Client: My target is a DUF2262 domain-containing protein from an unclassified Clostridium, possibly just one domain of it.

Target sequence: MLNDLKYFADNTWNQALNIDNKIVEITIQGTKEAPAELYLHLAEKVISDVDNYLYKAQKQLDTWNLAQSCTPQISSFYFGDYGYGNGKDMNGGFTVSFSDSDQHTMHTVKFDMHNIPIGYEMWFA

Starting nanobody: QVQLQESGGGLVQPGGSLRLSCAASGTRVSQTILGWYRQAPGKERELVASILISGPTAYAESVEGRFTISRDNVKNTLYLQMNSLKPEDTAMYYCRDEVTESWGQGTQVTVSS

Where does the nanobody sit?

Consultant: On the target's strands, around Phe8, Asn14, Ile23, Glu25 and Ile74. Numbering is sequential along each chain, without an antibody scheme. All structures and binding effects here are computed, not measured. Each design mutates the template, meaning the best so far.

Client: Is S30Q+I53L harmful or helpful?

Consultant: Harmful, the predictions suggest. In CDR1, Ser30 has no steady contact, while CDR2's Ile53 packs against target Glu25 and Ile74 and hydrogen-bonds to Glu25 through its backbone. The variant has no reliable pose. Leucine's different branching may fit poorly, but the mutations cannot be separated.

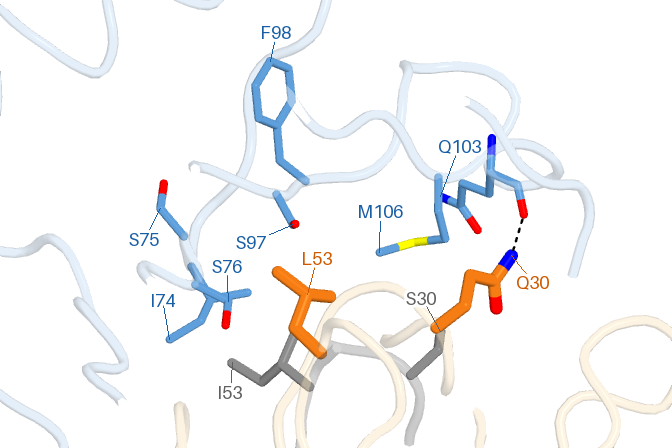
S30Q+I53L near target Ile74, Ser75 and Ser76, with old side chains gray, new ones orange and target residues blue. In every panel, a dashed line is a polar contact in that particular model; the text goes by what most predictions agree on, which may be fewer bonds.

Client: Where does L52A belong: stronger binder, weaker binder or no change?

Consultant: Weaker binder, as predicted. Leu52 in CDR2 rests against target Phe8, Asn14 and Glu25. Alanine probably leaves that space unfilled, and the pose becomes uncertain.

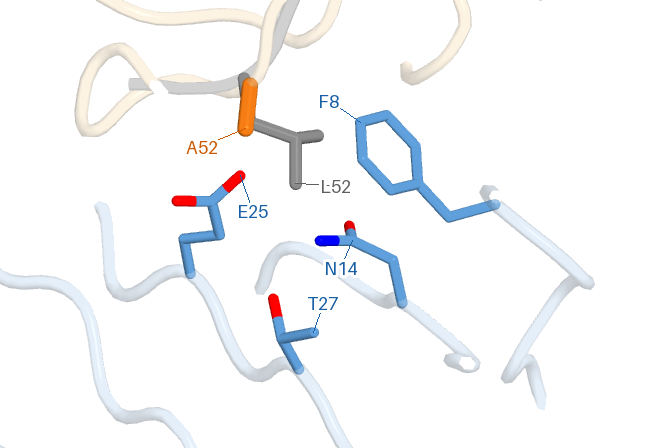
L52A with target Phe8, Asn14 and Glu25.

Client: How does I33N+S50W stack up against the template?

Consultant: Ahead in predicted binding, so it becomes the template. In CDR1, Ile33 lay against target Glu25; Asn33 instead hydrogen-bonds to Asn14 and touches Ala16. In CDR2, Ser50 only grazed target Phe8, whereas tryptophan's broad ring covers Lys6, Phe8 and Asn14.

Target Lys6 also gains a hydrogen bond from binder Tyr37 and a salt bridge from Glu98, and binder Val99 reaches target Ala16, though Ile53 loses its backbone bond. The mutations share the credit.

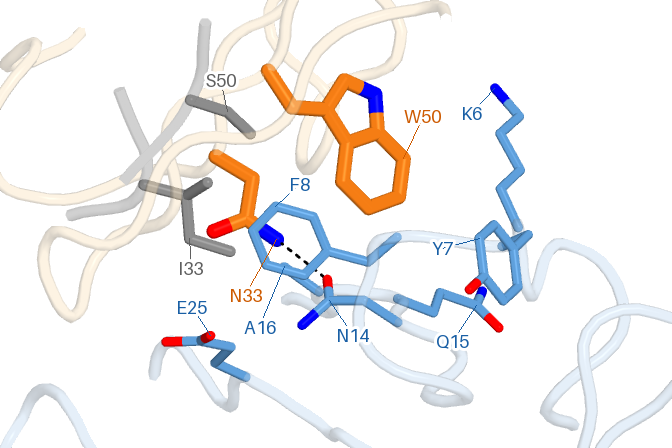
I33N+S50W with target Lys6, Phe8, Asn14 and Ala16.

Client: Is the L52W variant a stronger binder?

Consultant: No, it is predicted to be far weaker. Leucine's packing on target Phe8, Asn14 and Glu25 gives way to no dependable pose. With alanine also losing, the space seems to need a closely matched side chain.

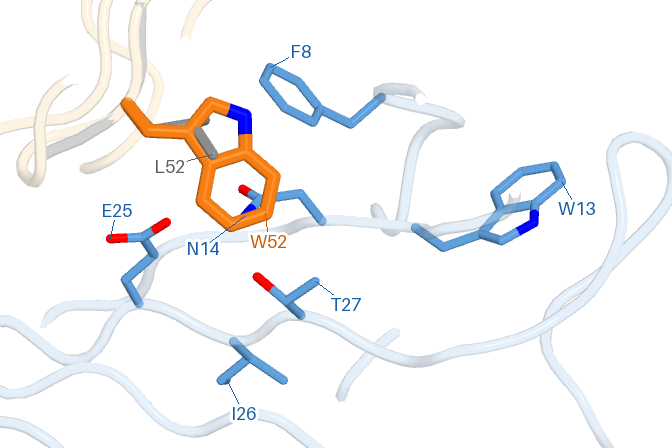
L52W overlaid on the earlier pose, with target Phe8, Asn14 and Glu25.

Client: Does Q31R+V99I harm or help?

Consultant: It helps, by prediction, and both mutations carry forward. Arg31 in CDR1 leans on target Ile74, as glutamine did. Ile99 in CDR3 keeps valine's contacts with target Ala16, Leu17 and Ile23 but drops Asn18, and binder Ser54 loses a backbone bond to target Glu25. Isoleucine may fill that hydrophobic patch better, though the contacts show no obvious gain.

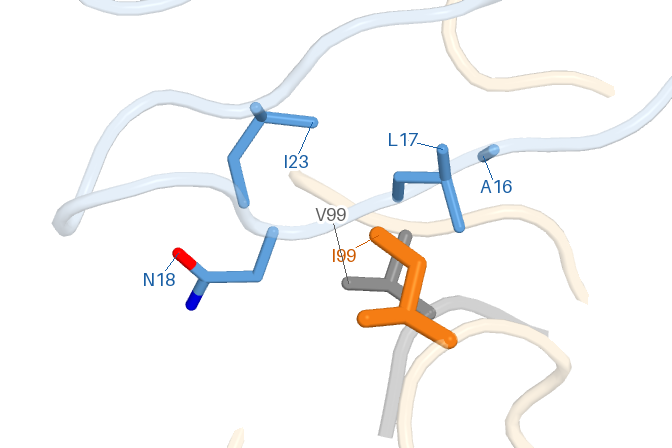
V99I with target Ala16, Leu17, Asn18 and Ile23.

Client: Sort R31K+N33K: stronger, weaker or unchanged?

Consultant: Much weaker in the predictions, with no trustworthy pose. The template has Arg31 on target Ile74 and Asn33 bonded to target Asn14. A long, charged lysine may be a poor substitute for that compact amide, but either mutation could be responsible.

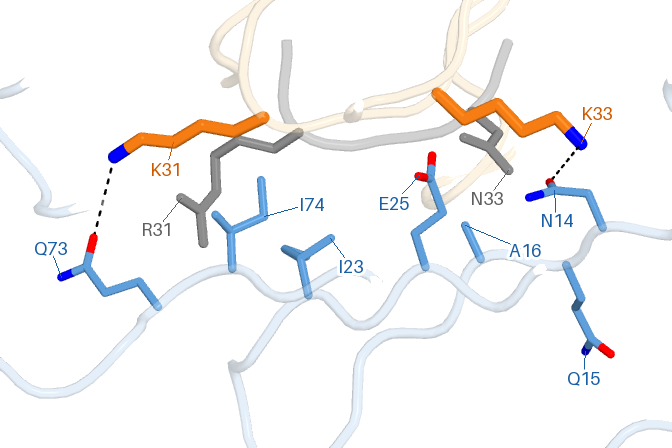
R31K+N33K with target Asn14, Ala16 and Ile74.

Client: How does R31I+W50H compare with the template?

Consultant: Behind it in modelled binding. Ile31 still touches target Ile74, but His50 keeps only Phe8 of tryptophan's three partners. Binder Tyr37 and Glu98 both let go of target Lys6. Backbone bonds from Ile53 and Ser54 to target Glu25 return, apparently without compensating.

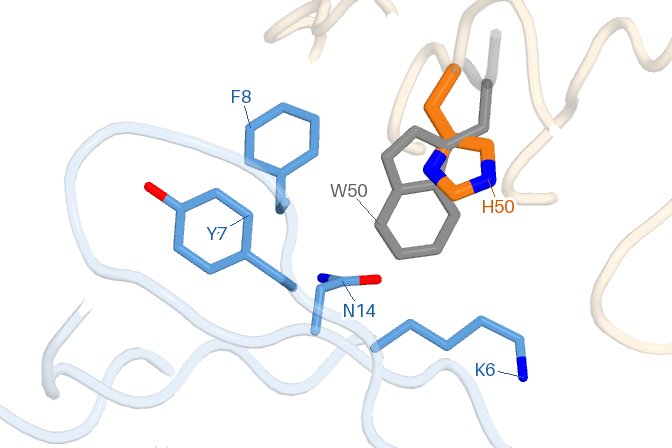
W50H with target Lys6, Phe8 and Asn14.

Client: Does W50M bind more strongly?

Consultant: No, more weakly, as computed. Methionine just brushes target Lys6 and Phe8 and misses Asn14. This single mutation suggests that tryptophan's wide, flat surface matters beyond being hydrophobic.

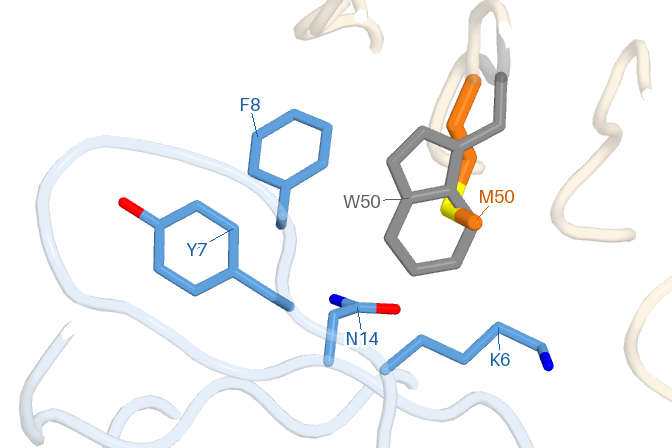
W50M with target Lys6, Phe8 and Asn14.

Client: Is W50L+E98L helpful or harmful?

Consultant: Very harmful, the predictions say, and the pose is unresolved. It removes both the ring lying on target Lys6, Phe8 and Asn14 and the CDR3 carboxylate paired with Lys6. Leucine can reproduce neither, so both losses may count.

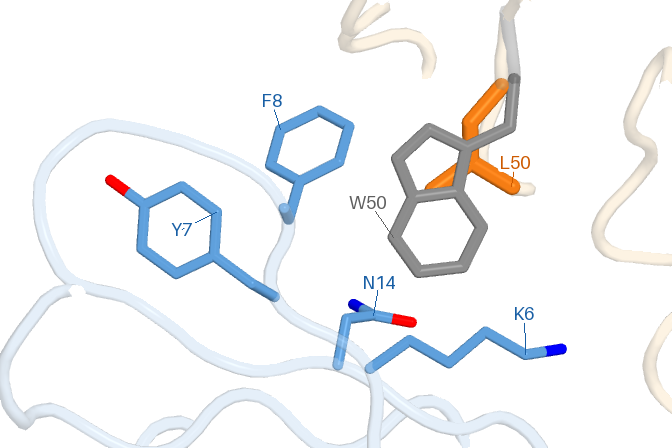
W50L overlaid on the earlier pose, with target Lys6, Phe8 and Asn14.

Client: Which bin for E98D: stronger, weaker or no change?

Consultant: Stronger by prediction, making it the template. Like glutamate, Asp98 forms a salt bridge with target Lys6 while sitting near the similarly charged Asp4. Binder Arg31 gains a hydrogen bond to target Gln73. The shorter side chain may seat the charge better, although its own partners are unchanged.

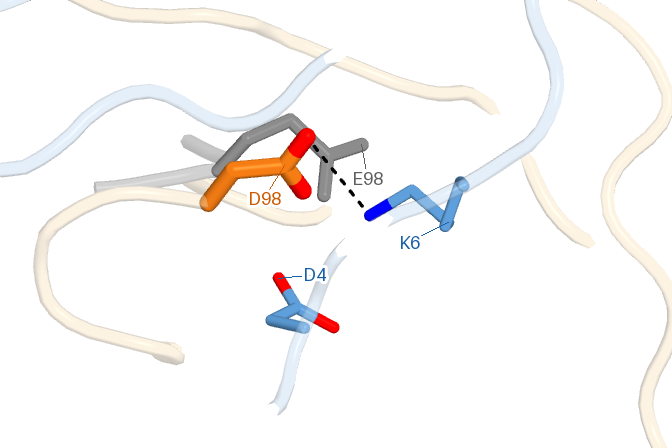
E98D with target Asp4 and Lys6.

Client: Where does N33I+R96L stand against the template?

Consultant: Far behind in predicted binding. Ile33 touches target Ala16 but cannot make asparagine's hydrogen bond to Asn14. In CDR3, Arg96 had a salt bridge with target Asp4, despite nearby Lys6; Leu96 has no lasting contact. The binder also loses touch with target Gln73 and Leu17 while gaining contacts at Glu25, which seem a poor exchange for those polar pairings.

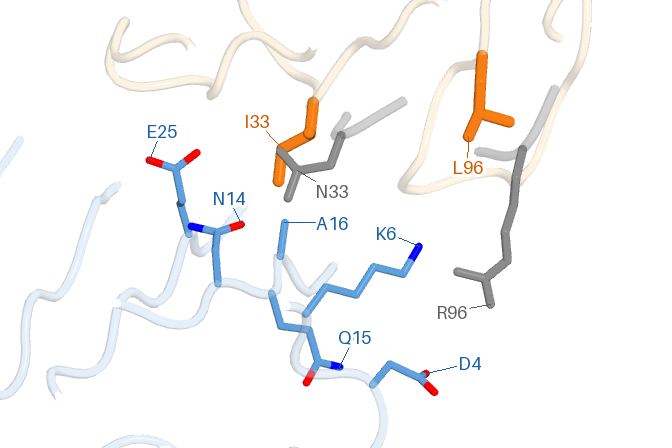
N33I+R96L with target Asp4, Lys6, Asn14 and Ala16.

Client: Is L52M a stronger binder?

Consultant: No, it is expected to be much weaker. Leu52 sits against target Phe8 and Asn14, and methionine yields no convincing pose. Since the two are similar in size, leucine's branched shape probably matters too.

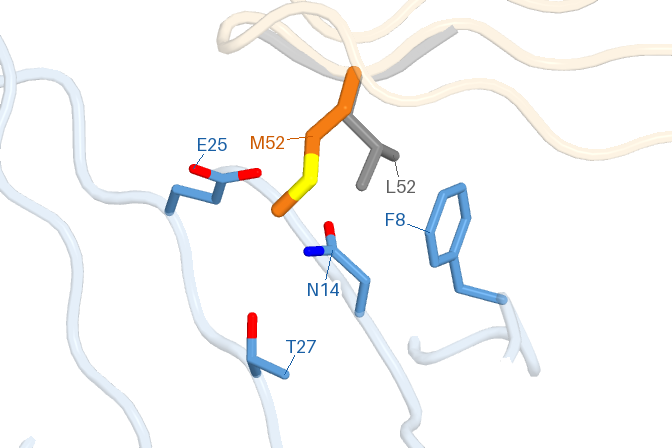
L52M overlaid on the earlier pose, with target Phe8, Asn14 and Glu25.

Client: Is N33M+D98S harmful or helpful?

Consultant: Severely harmful, as modelled, with no settled pose. Methionine lacks the amide that bonds to target Asn14, and serine lacks the charge that pairs with target Lys6. Either loss could explain it.

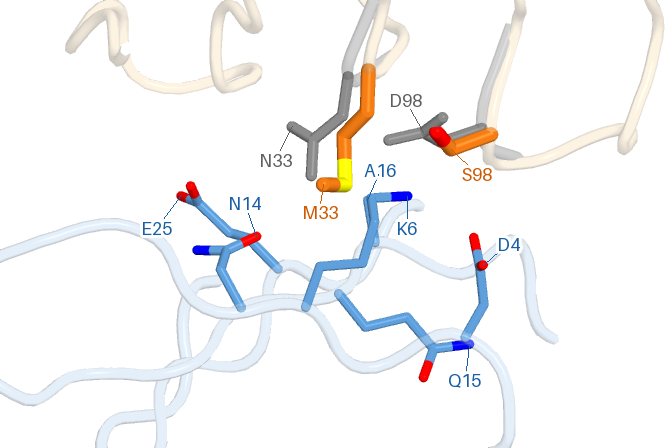
N33M+D98S overlaid on the earlier pose, with target Asp4, Lys6 and Asn14.

Client: Would you file A58S under stronger, weaker or unchanged?

Consultant: Stronger, the predictions indicate, so it joins the template. Ala58 in CDR2 packs against target Phe8. Serine keeps that contact and adds a hydrogen bond to Phe8's backbone, a likely benefit of a hydroxyl with little extra bulk. Binder Arg31 loses its bond to target Gln73, so that bond looks dispensable.

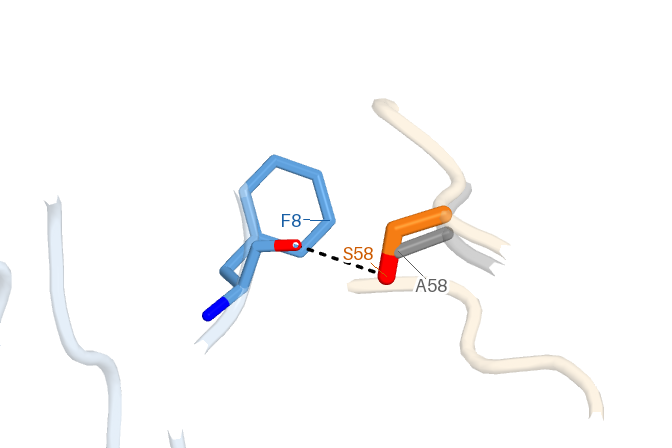
A58S with target Phe8.

Client: How does W50Q+S58I measure up to the template?

Consultant: Far behind by prediction, without a credible pose. Glutamine gives up the ring spanning target Lys6, Phe8 and Asn14, and isoleucine replaces the hydroxyl bonded to Phe8 with bulk. Both plausibly disturb the fit around Phe8.

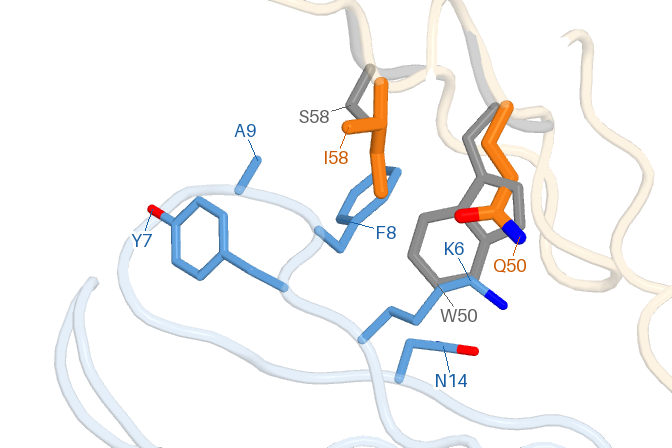
W50Q+S58I overlaid on the earlier pose, with target Lys6, Phe8 and Asn14.

Client: Does D98N make a stronger binder?

Consultant: No, a far weaker one, as computed. Asparagine resembles aspartate in shape but is neutral, and it holds no steady contact. The salt bridge to target Lys6 disappears, as does binder Arg96's bridge to target Asp4, while Leu52 and Ile53 gain contacts with target Glu25. The negative charge appears to support both bridges, outweighing any repulsion from Asp4.

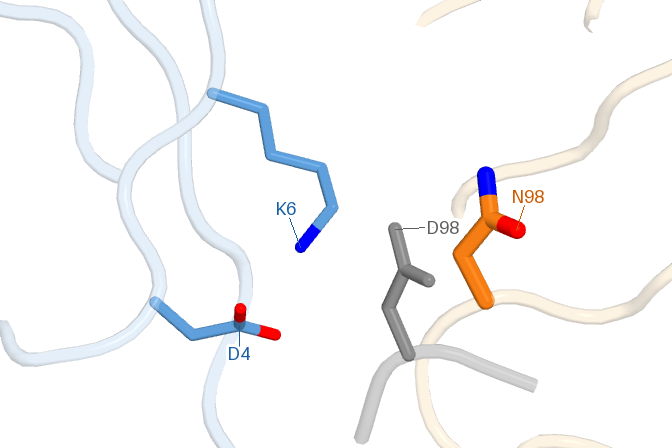
D98N with target Asp4 and Lys6.

Client: Is R28I harmful or helpful?

Consultant: Neither, apparently: predicted binding is about level, so the template stays. Neither arginine nor isoleucine steadily touches the target from this CDR1 position. Binder Tyr37 picks up a hydrogen bond to target Lys6, with no evident benefit.

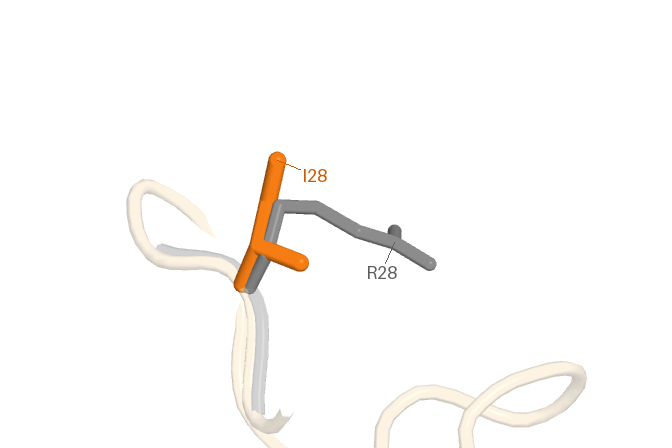
R28I, with no target residue close enough to be drawn.

Client: Which design is best overall?

Consultant: The one carrying Q31R+I33N+S50W+A58S+E98D+V99I. Its predicted binding is far better than the starting nanobody's, and its interface is modelled with confidence.

Final sequence: QVQLQESGGGLVQPGGSLRLSCAASGTRVSRTNLGWYRQAPGKERELVAWILISGPTSYAESVEGRFTISRDNVKNTLYLQMNSLKPEDTAMYYCRDDITESWGQGTQVTVSS

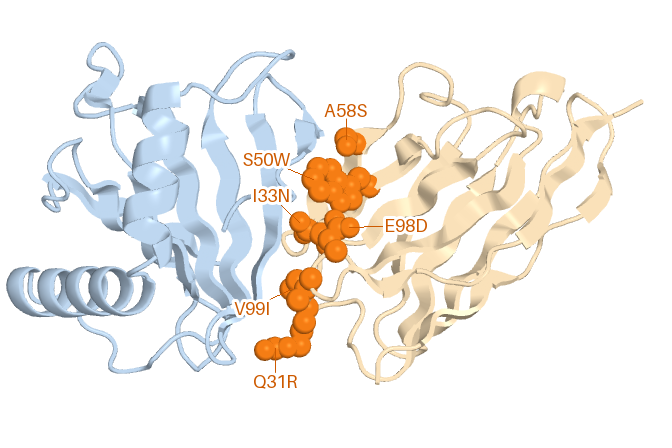
The final complex, with the target pale blue, the binder pale orange and side chains that differ from the start as orange spheres.

Client: What does this target want from a binder?

Consultant: The predictions favor close coverage of target Phe8 and its neighbors: a broad aromatic at binder position 50, leucine at 52 and a small hydroxyl at 58. They also favor complementary charges, with binder Asp98 meeting target Lys6 and Arg96 meeting target Asp4. Binder Asn33 bonded to target Asn14, Ile99 on the Ala16, Leu17 and Ile23 patch, and Arg31 and Ile53 against Ile74 complete the picture, though these choices and Arg96 rest on combined mutations.

They argue against shrinking Trp50, resizing or reshaping Leu52, and neutralizing position 98. Extra contacts with target Glu25 accompany several designs predicted to be weaker, so avoid pursuing them at the expense of the pairings with Asp4, Lys6 and Asn14.